The target is a LysR family transcriptional regulator from Pseudomonadota, possibly just one domain of it.

Target sequence: MLDLRRLRYFVALADELHFGRAAQRLHVAQPPLTRQIGLLEAELEFPLFQRTSRTVQLTTAGRRFLPFARAIVDDCVRAEDYARKLARGTAGS

Starting nanobody, numbered sequentially along the chain: QVQLVESGGGLVQVGGSLRLSCVVSGSVRNLAILGWYRQAPGKRREMVADIFLFGSTRYAGSVKGRFTISRDNAKKTSYLQMNNVKPEDTGVYYCRLDTEGEYWGQGTQVTVSS

The two are predicted to dock like this:
């Protein structure tokens, strides 16, 4: 089963194309970010990124997977927002 | 069960070379991250190198340019090539597998002598 933290990290790295900036945006250290991306790629059995010493780029598979990851992350945020409204008694449905 | 077995440790002279191997055995679905850590007496275990399933690597600053990690996925094996060794490289070297949890080898001693 896909891990939501790994998807959030993937989306952030895909947006930034830079591990340092993605880590900063996520408020995590870079080693945990790198680890979670590696674990996600192993779970999916294909690379999401290709990199040299100087650049980070999405692979073709990464570009194709990104919309799914983004939709899942966005739905989680919406669900959390709705749950907060329910907890306060203000949810309209 | 998953086992990691290190080999290749021993005595090496300053400036020399040594190659460590680690074989992963048991039922493992993936070999996401293979790595090497080391521990000198009285010190904390520290990362030396990691290699990811698709070939990306990370190195501790103290070994960069001197050590090279590699992997053979068909043999479930990682290698640490240690070149131009220094006295501070002395310690017990542990193989590590990170695949939704972490697994460690028993360690192999590397001793750098002048």
């Amino acid at each position: 089963m896909l891990d939501l933290r790994r998807l959030r990290y993937f989306v952030a790295l895909a947006d930034e194309l830079h591990f340092g900036r993605a880590a900063q945006r996520l408020h995590v250290a870079q080693p945990p970010l790198t680890r979670q991306i590696g674990l996600l790629e192993a779970e999916l059995e294909f690379p999401l990124f290709q990199r040299t010493s100087r650049t980070v780029q999405l692979t073709t598979a990464g570009r194709r997977f990104l919309p799914f990851a983004r939709a899942i992350v966005d739905d989680c945020v919406r669900a959390e927002d709705y749950a907060r409204k329910l907890a306060r008694g203000t949810a309209g449905s | 069960q998953v086992q990691l077995v290190e080999s290749g440790g021993g005595l090496v002279q300053v400036g020399g070379s040594l190659r460590l191997s680690c074989v992963v055995s048991g039922s493992v679905r993936n070999l996401a991250i293979l790595g090497w850590y080391r521990q000198a007496p009285g010190k904390r275990r520290e990362m030396v190198a990691d290699i990811f399933l698709f070939g990306s690597t990370r190195y501790a600053g103290s070994v960069k340019g001197r050590f090279t990690i590699s992997r053979d996925n068909a043999k479930k094996t990682s290698y640490l090539q240690m070149n131009n060794v220094k006295p501070e490289d002395t310690g017990v070297y542990y193989c590590r597998l990170d695949t939704e949890g972490e697994y460690w080898g028993q360690g192999t001693q590397v001793t750098v002598s002048s």

All structures and binding effects here come from computation, not measurement.

## Step 1: position 100

What's the verdict on E to K at binder position 100? This CDR3 glutamate forms a salt bridge with the target's R6 and lies near its like-charged E43.

Result: Unfavourable, with weaker predicted binding. K100 makes no lasting contact with the target. Reversing the charge probably turns attraction to R6 into repulsion, so the starting design remains the running best.

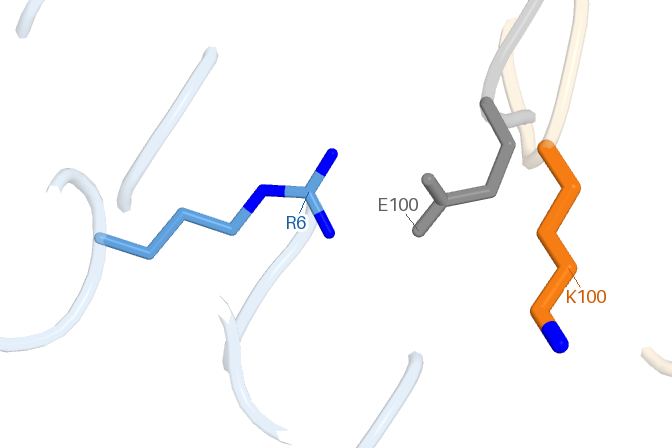
E to K at position 100 near R6, with the old side chain gray, the new one orange and target residues blue. Dashes in these pictures mark polar contacts in a single prediction; a bond that most other predictions lack is treated as absent in the text.

## Step 2: position 54

True or false: F to P at position 54 changes predicted binding very little. The binder's F54, in CDR2, rests against target residues E41, E45, F46 and P47, where a helix gives way to a loop.

Result: False; predicted binding deteriorates sharply, and the variant cannot be placed reliably. Proline likely covers too little of this patch and may distort CDR2.

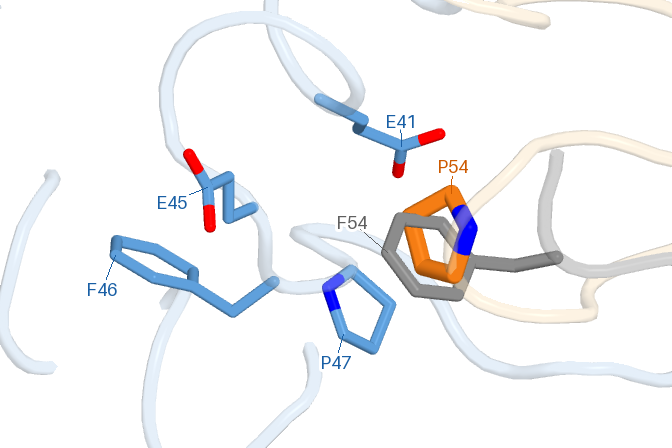
F to P at position 54, with the target's E41, E45, F46 and P47.

## Step 3: positions 29, 30 and 54

Is it an upgrade to combine R to L at position 29, N to D at 30 and F to V at 54? In CDR1, R29 has no stable target contact and N30 leans on the target's A42. F54 covers the patch around P47.

Result: No, a large predicted downgrade, with no dependable binding geometry. Losing the aromatic ring may contribute, but these edits cannot be judged separately.

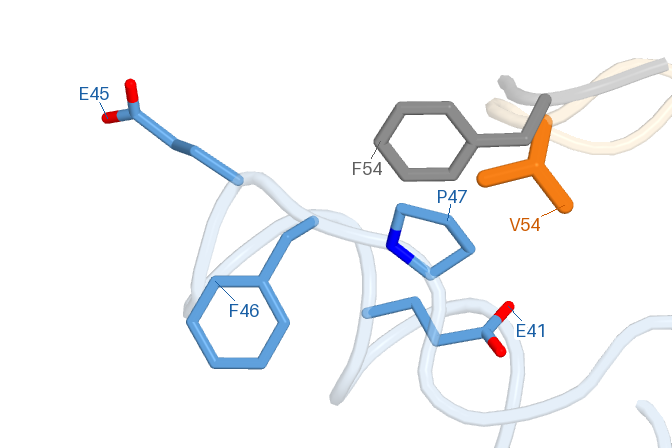
F to V at position 54, overlaid on the earlier pose, with the target's E41, E45, F46 and P47.

## Step 4: position 29

How should R to S at position 29 rank against the running best? The binder's R29 touches nothing on the target consistently.

Result: Far below it in predicted binding, and the model settles on no convincing complex. The contacts don't explain this. Arginine might support CDR1's shape or offer longer-range attraction to acidic target residues.

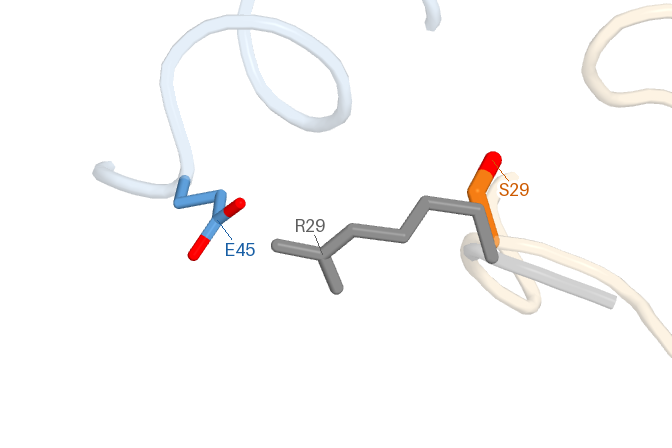
R to S at position 29, overlaid on the earlier pose, with the target's E45.

## Step 5: position 56

What's the verdict on S to D at position 56? This CDR2 serine only grazes R51, on a strand of the target.

Result: Favourable: predicted binding improves. D56 now lies against R51, and its negative charge plausibly suits the arginine better than a neutral hydroxyl does. The edit joins the running best.

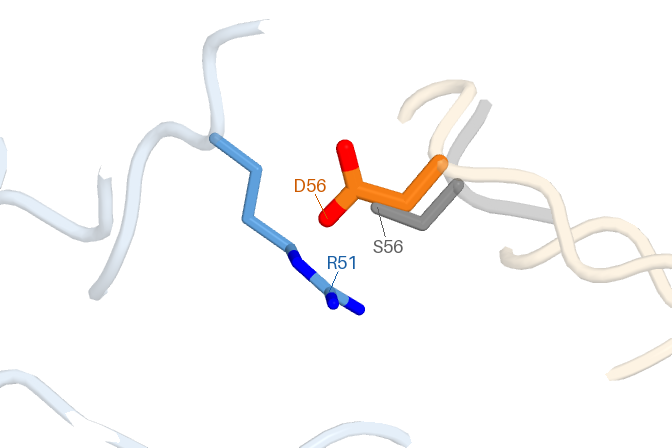
S to D at position 56, beside the target's R51.

## Step 6: position 32

True or false: A to L at position 32 leaves predicted binding much the same. The binder's A32, in CDR1, brushes G38, L39 and A42 on a target helix.

Result: False; predicted binding falls steeply. L32 presses against R35, G38 and L39, but the pose shifts. Binder D56 gains a hydrogen bond to R51's backbone, while I33 and D98 lose their packing against R35, and F52 loses G38. Leucine seems too bulky here, displacing its neighbours.

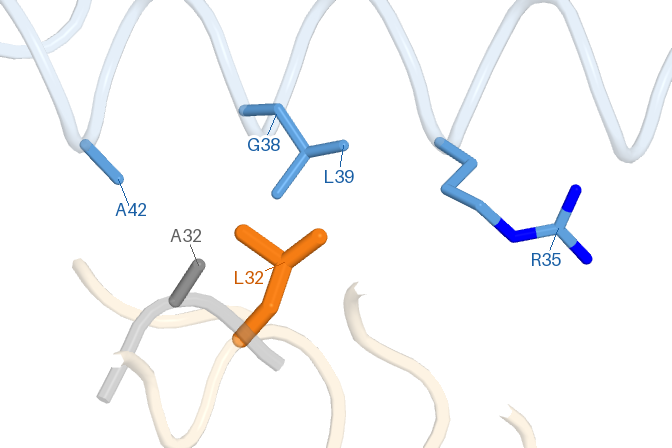
A to L at position 32, with the target's R35, G38, L39 and A42.

## Step 7: positions 30, 52 and 54

Is the combination of N to R at position 30, F to Y at 52 and F to W at 54 an upgrade? In the running best, N30 just reaches the target's A42 and E43. F52 sits on T34 and G38, and F54 on E41, E45, F46 and P47.

Result: No, a major predicted downgrade. R30 lies against A42 and E45, hydrogen-bonding to the former's backbone and forming a salt bridge with the latter. Y52 adds R35 to its partners, and W54 covers the same patch as before. Binder E100, however, loses its salt bridge with R6 and its proximity to E43. The larger side chains may disturb the fit, but none can be singled out.

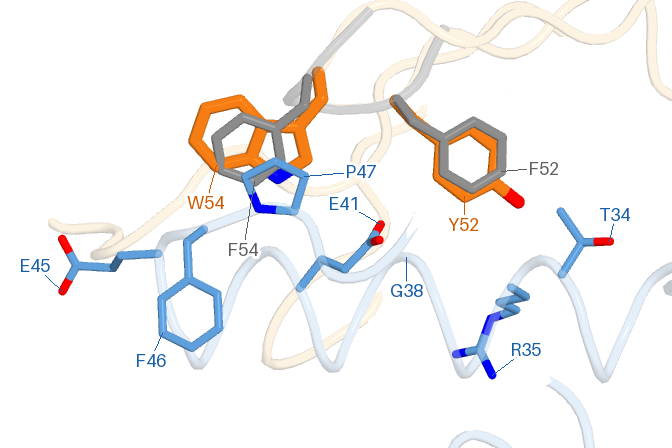
F to W at position 54 and F to Y at 52, with the target's T34, R35, G38, E41, E45, F46 and P47.

## Step 8: position 33

Where should I to N at position 33 rank against the running best? This CDR1 isoleucine nestles against the target's R35.

Result: Far below it in predicted binding, with no trustworthy placement. Arginine's long stem offers a nonpolar surface, which branched, greasy isoleucine probably matches better than polar asparagine.

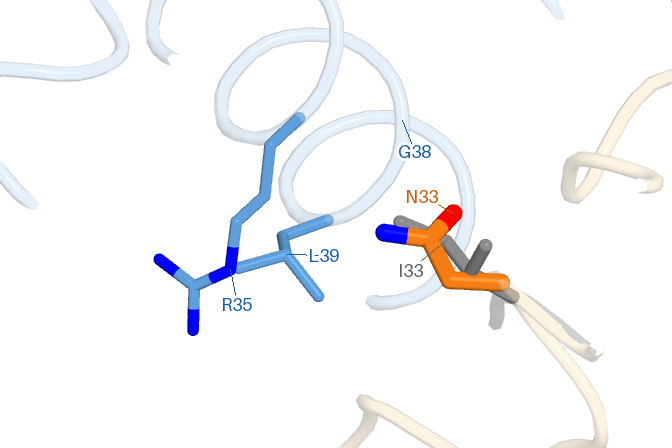
I to N at position 33, overlaid on the earlier pose, with the target's R35, G38 and L39.

## Step 9: positions 56, 58 and 98

What's the verdict on D to G at position 56, R to K at 58 and D to W at 98? Binder D56 contacts the target's R51, and R58 skims T34. D98, in CDR3, lies against R35 and forms a salt bridge with it.

Result: Unfavourable, with much weaker predicted binding and no well-defined complex. Removing acids that face target arginines is a likely cause, though each edit's share is unknown.

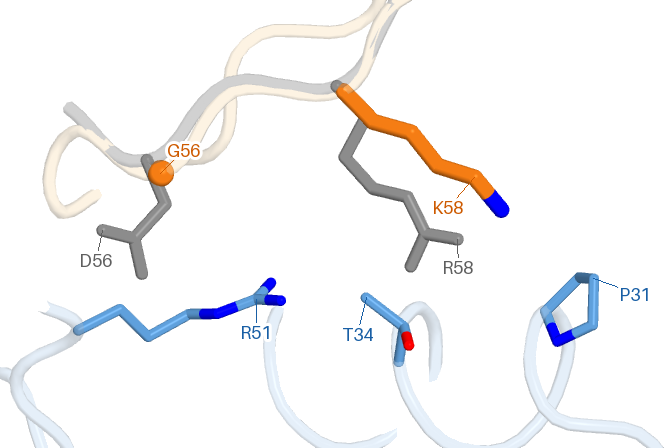
R to K at position 58 and D to G at 56, overlaid on the earlier pose, with the target's P31, T34 and R51.

## Step 10: position 100

True or false: E to D at position 100 makes little difference to predicted binding. Binder E100 rests on the target's R6 and pairs with its charge, while also lying near E43.

Result: False; predicted binding improves. D100 keeps the salt bridge with R6 and is no longer close to E43. The shorter acid appears to preserve the attraction while easing repulsion, and it is carried forward alongside D56.

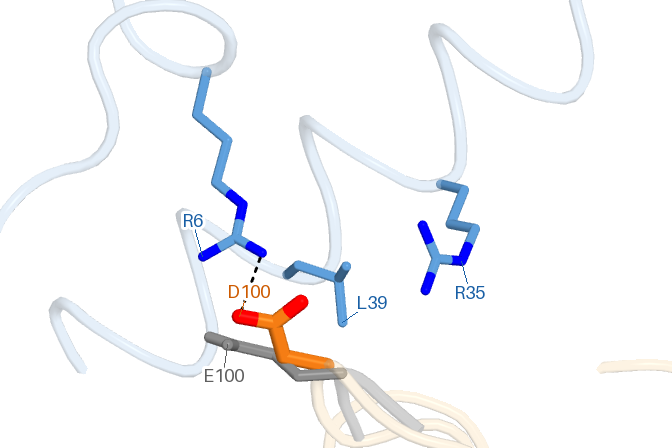
E to D at position 100, with the target's R6, R35 and L39.

## Step 11: positions 54, 99 and 100

Is it an upgrade to make F to Y at position 54, T to Y at 99 and D to F at 100 together? Binder F54 occupies its patch around P47, T99 lightly touches the target's L39, and D100 pairs with R6.

Result: No, a steep predicted downgrade, leaving the binder's position uncertain. Phenylalanine cannot form the salt bridge with R6, and the tyrosines may crowd the interface, but their effects are entangled.

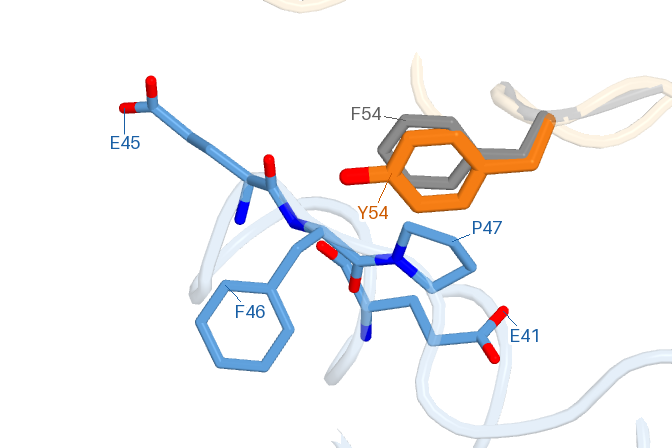
F to Y at position 54, overlaid on the earlier pose, with the target's E41, E45, F46 and P47.

## Step 12: positions 32, 53 and 101

How should a variant with A to P at position 32, L to M at 53 and G to P at 101 rank against the running best? Binder A32 grazes the target's G38, L39 and A42, L53 rests on A42, and G101 only just meets R35.

Result: Above it in predicted binding, so all three edits are kept. P32 fits against L39 and A42, M53 stays on A42, and P101 has no persistent target contact. Elsewhere, binder N30 trades packing against A42 for a hydrogen bond to its backbone, I33 reaches L39, and D100 adds a salt bridge with R35.

Compact proline may fill space at 32 without leucine's crowding, and both prolines could stiffen their loops. No single edit can be credited.

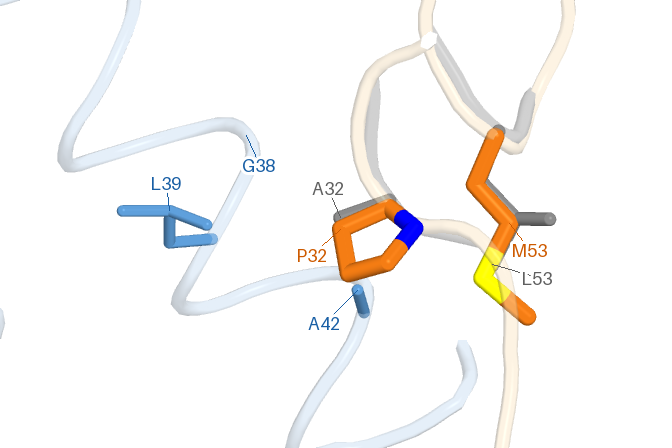
A to P at position 32 and L to M at 53, with the target's G38, L39 and A42.

## Step 13: position 30

What's the verdict on N to Y at position 30? The binder's N30 now hydrogen-bonds to the backbone of the target's A42.

Result: Unfavourable, with far weaker predicted binding. Y30 loses that bond and makes only glancing contact with A42. The bulky ring probably cannot reproduce the small amide's geometry.

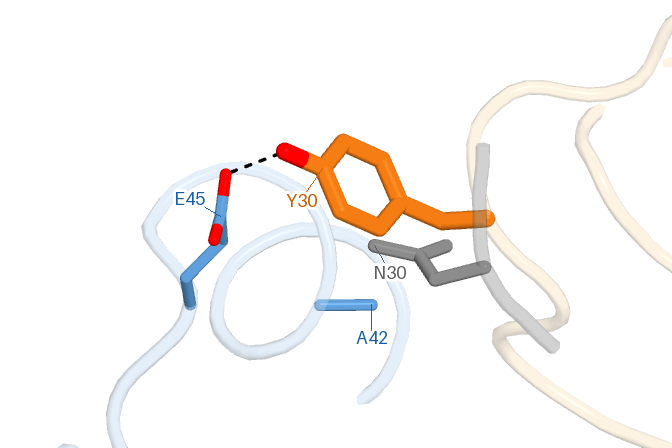
N to Y at position 30, with the target's A42 and E45.

## Step 14: position 54

True or false: F to K at position 54 hardly alters predicted binding. Binder F54 still lies across the target's E41, E45, F46 and P47.

Result: False; predicted binding deteriorates greatly, and no credible pose emerges. Despite the glutamates, this patch seems to favor a broad nonpolar face over a flexible positive charge.

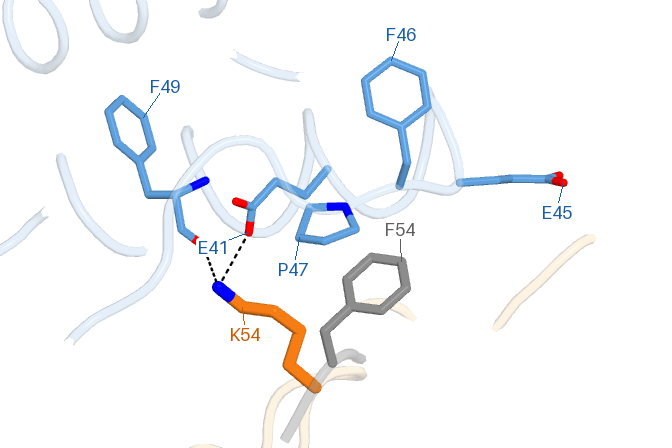
F to K at position 54, with the target's E41, E45, F46, P47 and F49.

## Step 15: position 54

Is F to L at position 54 an upgrade? Leucine is also hydrophobic, and replaces the ring that touches the target's E41, E45, F46 and P47.

Result: No, a large predicted downgrade. L54 retains only P47, although binder D100 gains a salt bridge with the target's R5. Hydrophobicity alone looks insufficient; the ring's size and flatness probably matter.

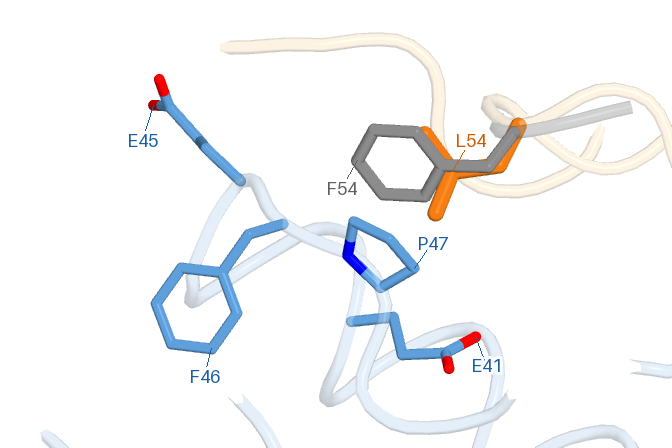
F to L at position 54, with the target's E41, E45, F46 and P47.

## Step 16: position 52

How should F to V at position 52 rank against the running best? The binder's F52, in CDR2, lies on the target's helical residues T34 and G38.

Result: Far below it in predicted binding, without a reliable docking arrangement. Glycine leaves a shallow hollow on the helix, which a ring can cover and valine is probably too short to reach.

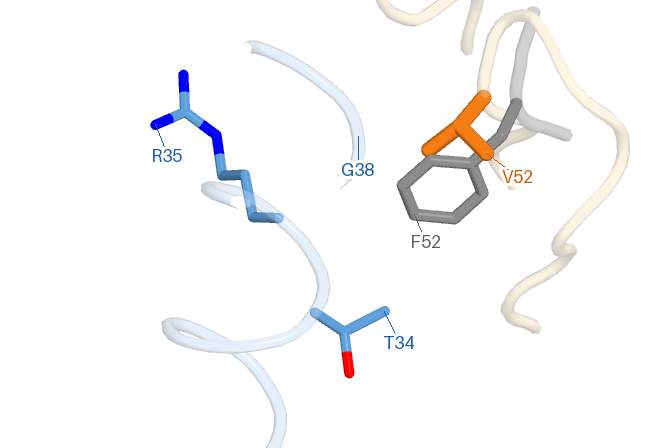
F to V at position 52, with the target's T34, R35 and G38.

## The overall best

The best design comes from step 12. It carries S to D at position 56, E to D at 100, A to P at 32, L to M at 53 and G to P at 101. Its predicted binding is far better than the starting design's, and its interface is modelled with confidence.

Final sequence: QVQLVESGGGLVQVGGSLRLSCVVSGSVRNLPILGWYRQAPGKRREMVADIFMFGDTRYAGSVKGRFTISRDNAKKTSYLQMNNVKPEDTGVYYCRLDTDPEYWGQGTQVTVSS

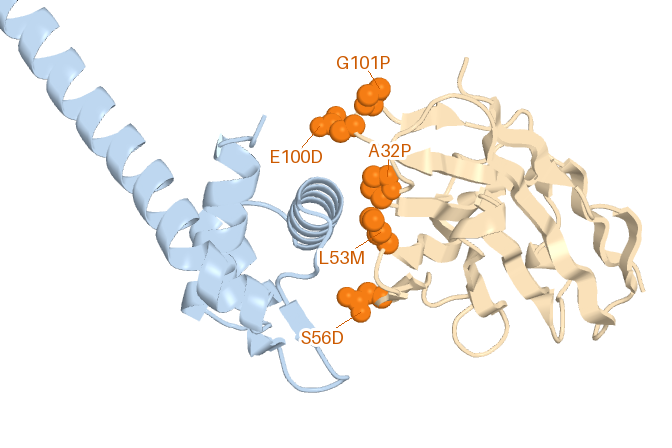
The whole final complex, with the target pale blue, the binder pale orange and side chains that differ from the start as orange spheres.

## What does this target want from a binder?

The predictions favor a close, largely nonpolar fit along the target helix from T34 to A42 and the loop after it. Binder F54 covers E41, E45, F46 and P47, F52 covers T34 and G38, and I33 meets R35 and L39. Compact P32 and hydrophobic M53 sit against A42, though they were only tested together with P101. N30 supplies a small amide for bonding to A42's backbone.

They also favor short acids facing the target's arginines. In the final model, binder D56 forms a salt bridge with R51, D98 with R35, and D100 with both R6 and R35.

They argue against giving up the ring at binder position 52 or 54, placing bulky tyrosine at 30 or leucine at 32, making 33 polar, or putting a positive charge at 100. Keeping R29 is favored too, although it has no steady contact to explain why.